# Nanobody replacements against a cupin domain-containing protein

Target, a cupin domain-containing protein from Chryseobacterium: MGKSYLAPLTSNKDVNVPLSNVTFEPGCRNNWHSHTGGQLLIVVGGEGLYQERGKPVRRLKPGDIVEIAPNVEHWHGATADNWFSHLATNGNPQTNQNIWLEAVSDEEFAEANKK

Starting nanobody, numbered sequentially along the chain: QVQLVESGGGLVQAGDSLRLSCAASGRTINSLAVAWFRQAPGKEREFVAAIQPGGDQSYYADSVRGRFTISKDNAKNTVNLRMNSLKSEDTAIYYCAADKNADPSWGYYPEYFDYWGQGTQVTVSS

Backbone model:
Amino acid sequence: MGKSYLAPLTSNKDVNVPLSNVTFEPGCRNNWHSHTGGQLLIVVGGEGLYQERGKPVRRLKPGDIVEIAPNVEHWHGATADNWFSHLATNGNPQTNQNIWLEAVSDEEFAEANKK
Amino acid sequence: QVQLVESGGGLVQAGDSLRLSCAASGRTINSLAVAWFRQAPGKEREFVAAIQPGGDQSYYADSVRGRFTISKDNAKNTVNLRMNSLKSEDTAIYYCAADKNADPSWGYYPEYFDYWGQGTQVTVSS
């Protein structure tokens, strides 16, 4: 849901660590999803929300690191009021598979924004 | 097996608009991540814009922020790129690519896309 901006930061295939900067406009969030290789998020700006399926939402601020275990269903995005920017990379990039699930509804997102 | 065909390229002047279209066959485009890449002469292929399965999330390179808009038309099984306020540096061959596994956190690197169109030339003169 919404618009994001992506800047690939690495291109050397021999290093084989794909790294990108992703910036979310306020209210922008991705669908529920999982990565078979896991993922790292490194928060560099703004204010974010992260939630694993069946767990409470976690607010994110610059300097936070999110280690997302393989196959854990989650979503993340900007808060309703602030931009959010993070670096991202996936574990096991040669074999990682991504599974995209349902959208985060407006109701779920409003609940996630509550402090 | 997915086939992708781009259209809508051409010669325009700086400040003009163009609309590129990527028509898919063999599979519903809504089930795929679809991206536009471009390659200027002597440069590597670079990411322009992408739209995720379901059509709810779009991603843009900073260089096209506020000027380009990606969208899906599920009825026509197409993905469109509306390009406004074109600049000479937008001159390139534009490629449509698709993949079921593409993820913005991975970066939209060309080698992660299974399906590619032939490309369409966009030339922006000053």

All structures and binding effects here come from computation rather than measurement.

## 1. S58T/G107L

With S58T in CDR2 and G107L in CDR3, the modelled interface deteriorates. T58 keeps the backbone pairing with target G2 and S4, and L107 rests against target L6. However, binder Y60, P104 and S105 lose hydrogen bonds to target S4, S20 and Q39, respectively, so the added bulk may displace its neighbours. The starting design remains the reference.

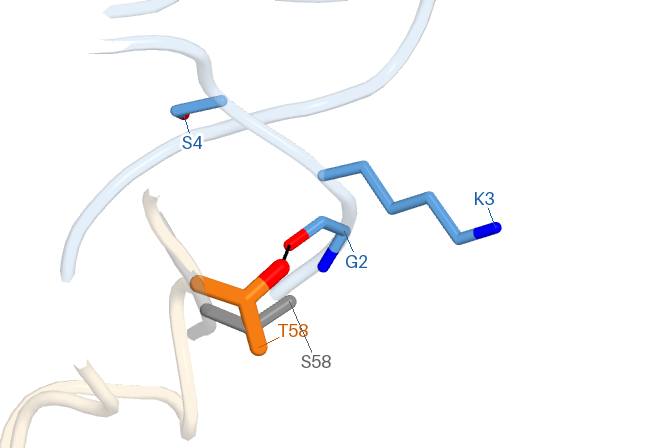
S58T beside target G2, K3 and S4, with the old side chain gray, the new one orange and target residues blue. In every panel, a dashed line is a polar contact in that particular model; a bond that most other predictions lack is treated as absent in the text.

## 2. D103L/Y112E

The CDR3 pair D103L/Y112E is predicted to weaken binding. D103 hydrogen-bonds to target H35 and lies against N98, whereas L103 meets Q97. E112 gives up the tyrosine's contact with target P18, and binder N101 loses its bond to target N96. Either replacement could be responsible, and neither is kept.

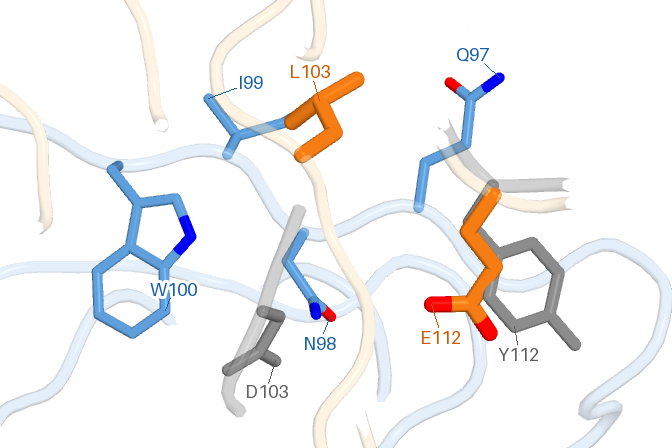
D103L/Y112E with target Q97, N98, I99 and W100, the old binder laid onto the new pose.

## 3. Y59R/D103T

Combining Y59R in CDR2 with D103T is predicted to impair binding severely. The candidate has no reliable placement, so its contacts cannot be read. In the reference, which stays, Y59 covers target S4 and V22, a surface that probably suits an aromatic ring better than a charge.

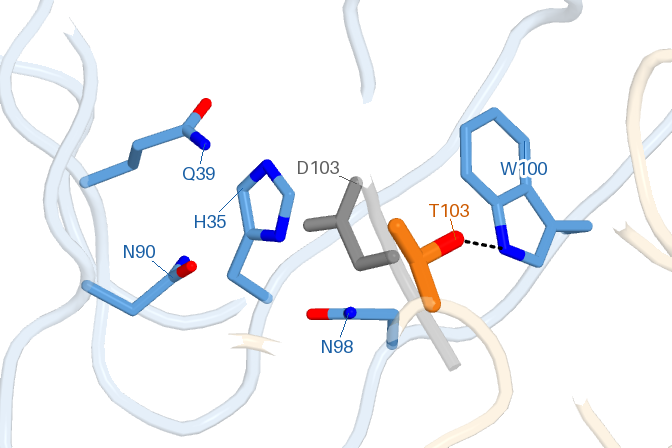
D103T near target H35, Q39, N90, N98 and W100.

## 4. Q52E/Y109R

The modelled interface improves with Q52E in CDR2 and Y109R in CDR3. E52 lies against target W100, as the glutamine does. R109 keeps a hydrogen bond to the target T10 backbone but loses the tyrosine's other contacts with P8, T10 and L19. Binder G107 gains a backbone bond to target S20, though the contacts do not fully explain the result. This candidate becomes the reference.

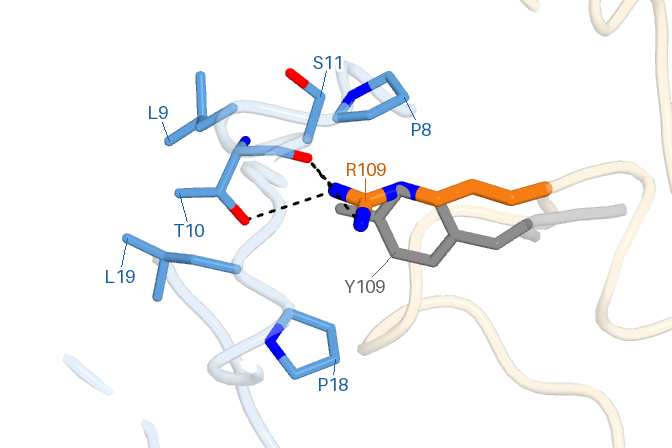
Y109R beside target P8, T10, S11, P18 and L19.

## 5. G107L/R109L

G107L/R109L, both in CDR3, is predicted to impair binding. L107 only grazes target L6 and loses glycine's backbone bond to S20. L109 trades the bond to target T10 for contact with P18. Both candidates carrying L107 lose a CDR3 backbone bond to target S20, hinting that the loop has little room here. The reference is unchanged.

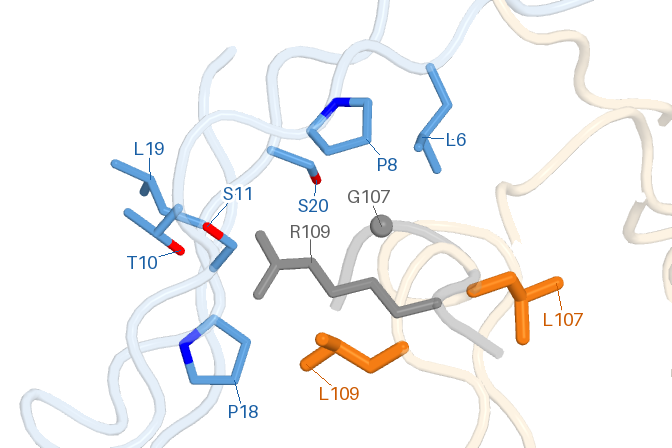
G107L/R109L with target L6, T10, P18 and S20.

## 6. Y59T/N101L

Under Y59T in CDR2 and N101L in CDR3, the modelled interface deteriorates sharply. T59 hydrogen-bonds to target S4 but no longer reaches V22. L101 stays against target Q97 and keeps its own backbone bond to N98, yet cannot reproduce asparagine's side-chain bonds to the N96 and N98 backbone. Both losses may matter, and the pair is dropped.

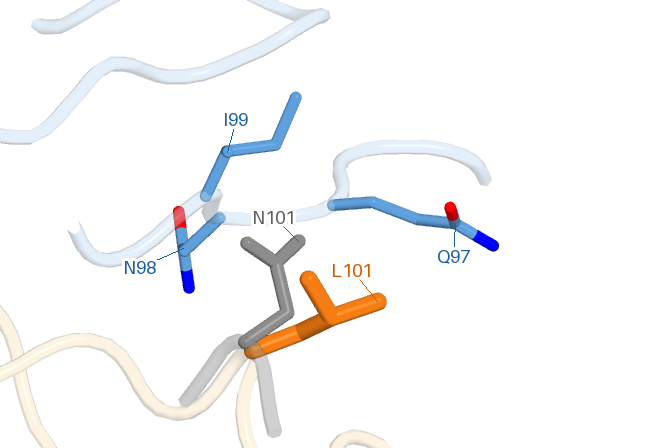
N101L near target Q97, N98 and I99, the old binder laid onto the new pose.

## 7. S58I/Y59N

Predicted binding weakens greatly with the CDR2 pair S58I/Y59N, which yields no trustworthy complex. Isoleucine lacks the hydroxyl that S58 offers to the target G2 backbone, and asparagine lacks the ring that covers target V22. These are plausible causes only. The reference stands.

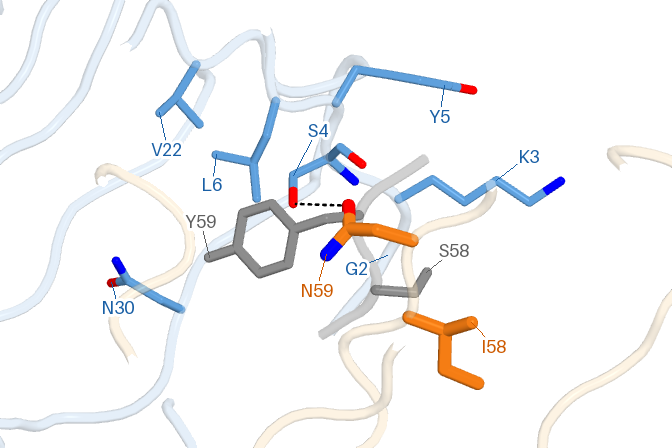
S58I/Y59N beside target G2, K3, S4, Y5, L6 and V22.

## 8. E52K/N101D

E52K/N101D is predicted to weaken binding drastically and is not kept. The binding arrangement is too uncertain to interpret. K52 reverses the CDR2 charge next to target W100, while D101 resembles asparagine in shape but cannot donate side-chain hydrogen bonds to backbone carbonyls, a possible cost near target N96 and N98.

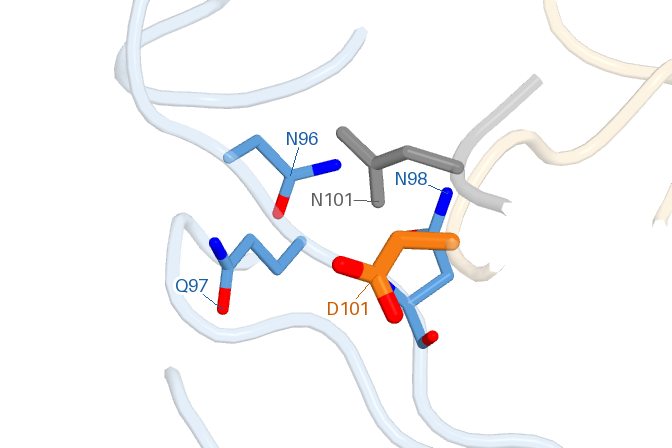
N101D near target N96, Q97 and N98.

## 9. S105R

On its own, S105R in CDR3 is predicted to impair binding heavily. Serine nestles against target A88 and T89, hydrogen-bonding to Q39, N90 and, through its backbone, S20. Arginine abandons these partners for target H33 and H76, suggesting that it is too long for the serine's site. S105 stays.

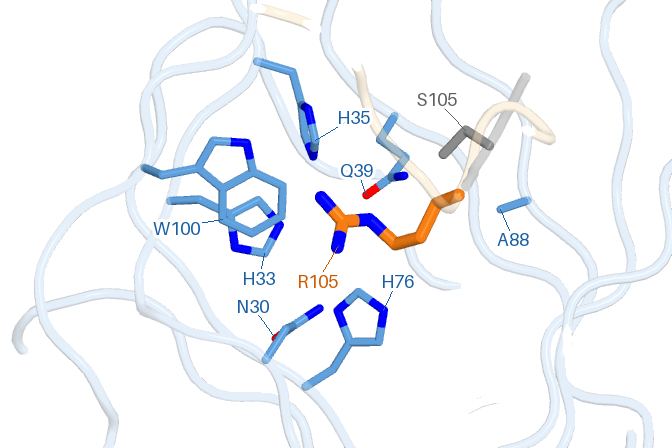
S105R with target H33, H35, Q39, H76 and A88.

## 10. A33V/Q57I

A33V in CDR1 together with Q57I in CDR2 is predicted to strengthen binding. V33 brushes target W100, with which alanine makes no stable contact. I57 exchanges glutamine's hydrogen bonds to target M1 and S4 for close contact with M1, F24, C28 and N30. Covering this partly hydrophobic patch plausibly helps, although the replacements are not separated. Both enter the reference.

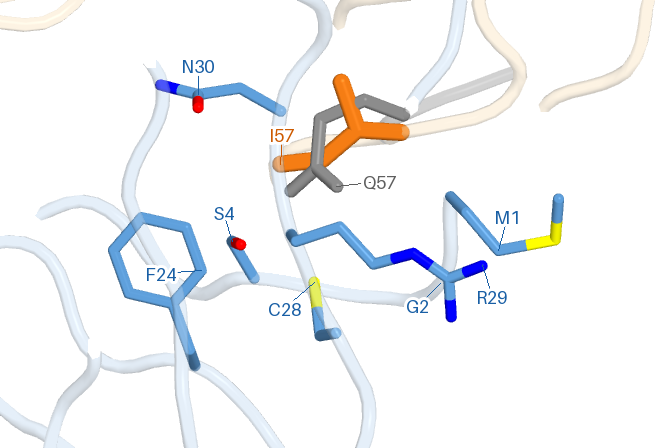
Q57I among target M1, S4, F24, C28 and N30.

## 11. D103L

With D103L alone, the modelled interface improves, and the candidate becomes the reference. Aspartate's hydrogen bond to target N98 gives way to leucine lying against H35, N90 and N98. Binder N101 and A102 gain backbone bonds to target N96 and N98, respectively, while S105 loses its bond to Q39. Filling this space without burying a charge may be the benefit. The setback in candidate 2 could therefore reflect Y112E or the different background.

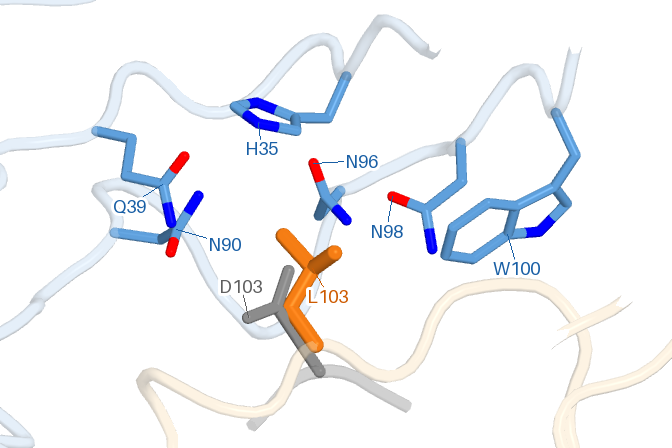
D103L beside target H35, Q39, N90 and N98.

## 12. S105D/Y108R

The CDR3 pair S105D/Y108R is predicted to weaken binding markedly, leaving no dependable placement. It puts charges where S105 meets target A88 and T89 and where Y108 meets target L6. Burying either charge is probably costly. The reference is retained.

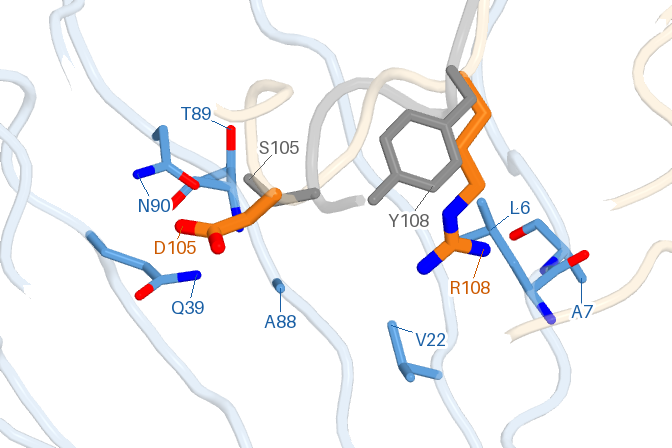
S105D/Y108R near target L6, A88, T89 and N90, the variant laid onto the earlier design's pose.

## 13. P104I

The modelled interface deteriorates substantially with P104I in CDR3. Isoleucine keeps proline's contact with target L6 and backbone bond to S20, and even reaches V22. Nearby, however, binder K100 and N101 lose backbone bonds to target W100 and N96, respectively. Proline's rigid ring probably shapes the loop for those bonds, and P104 stays.

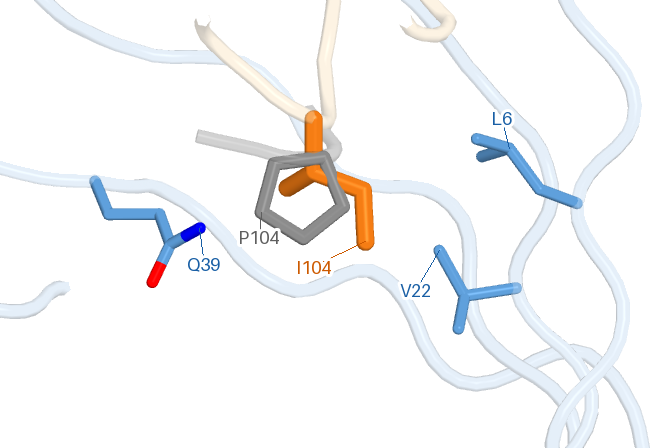
P104I with target L6, V22 and Q39.

## 14. D56G/W106F

D56G in CDR2 with W106F in CDR3 is predicted to improve binding. F106 meets the same target residues as tryptophan: P18, N90, P93 and N96. G56 loses the backbone pairing with target M1 and G2, but binder G54 gains a backbone bond to target N31, and I57 shifts from target M1 towards S4 and R29. Glycine may let CDR2 settle differently, though the smaller ring could also contribute. Both are carried forward.

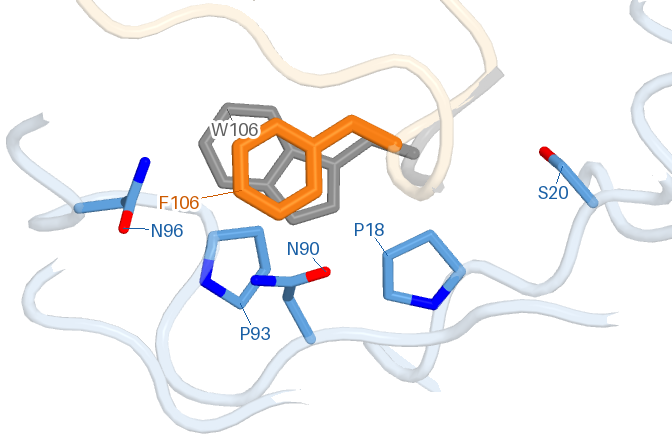
W106F among target P18, S20, N90, P93 and N96.

## 15. N101F

The single replacement N101F is predicted to impair binding strongly and is discarded. Phenylalanine still touches target Q97 and keeps a backbone bond to N98, but loses the N96 contacts and the side-chain bond to N98. Binder K100 also loses its bond to target N98. Together with the leucine and aspartate candidates, this suggests a need for a compact hydrogen-bond donor.

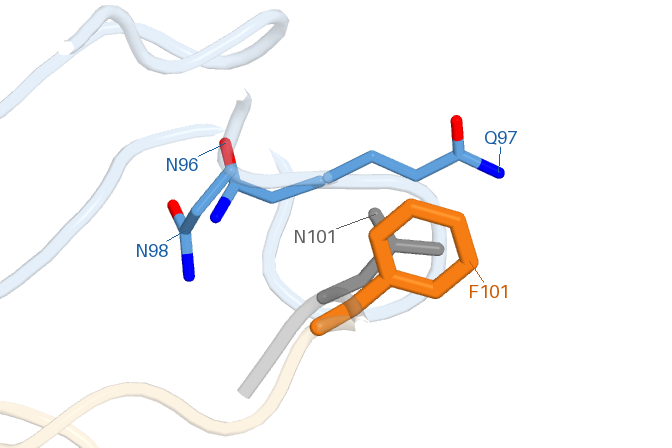
N101F beside target N96, Q97 and N98.

## 16. S105N/G107E

With S105N/G107E in CDR3, the modelled interface deteriorates greatly. N105 touches target N90 but loses the hydrogen bond to it and the fit against A88 and T89. E107 meets target P18, and neither position keeps its backbone bond to S20. Larger side chains seem to push the loop off this strand, so the reference stays.

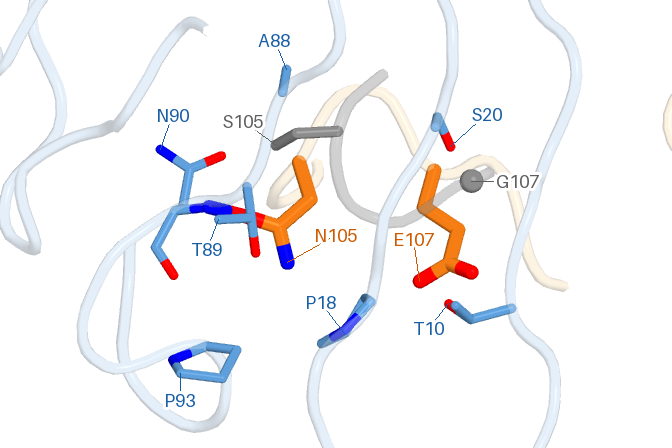
S105N/G107E with target P18, S20, A88, T89 and N90.

## The resulting design

Candidate 14 is the best overall, carrying A33V/Q52E/D56G/Q57I/D103L/W106F/Y109R. Its interface is modelled with confidence, and it is predicted to bind far better than the starting design.

Final nanobody: QVQLVESGGGLVQAGDSLRLSCAASGRTINSLVVAWFRQAPGKEREFVAAIEPGGGISYYADSVRGRFTISKDNAKNTVNLRMNSLKSEDTAIYYCAADKNALPSFGYRPEYFDYWGQGTQVTVSS

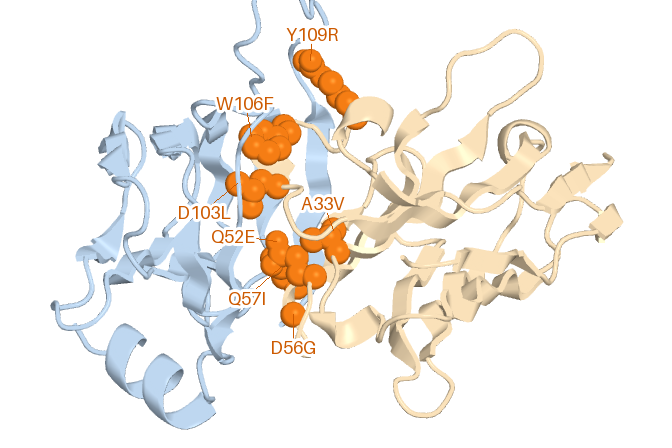
The whole final complex, target pale blue and binder pale orange, with side chains that differ from the start as orange spheres.

## What the predictions favor

On one side, the predictions favor binder S58 and framework Y60 pairing backbone to backbone with the target's N-terminal stretch, G2 to L6. Beside them sit an aromatic residue at binder 59, over target V22, and a hydrophobic one at 57, against target F24 and C28. Binder V33 and E52 meet target W100, and F47 and Y108 cover target L6.

In CDR3, they favor asparagine at 101 to bond with the target backbone around N98, leucine at 103 against target H35 and N98, and proline at 104. Small residues at 105 and 107 accompany backbone bonds to target S20, with an aromatic ring at 106 against target P18 and P93. Binder R109 bonds to target T10, and E111 forms a salt bridge with target K13.

The clearest things to avoid, each tested alone, are a bulky hydrophobe at binder 101, isoleucine at 104 and a long charged side chain at 105. Replacing Y59 or enlarging G107 also fares poorly in the predictions, though only ever alongside another replacement. Extra hydrophobic contact appears useful where it leaves CDR3's backbone hydrogen bonds intact.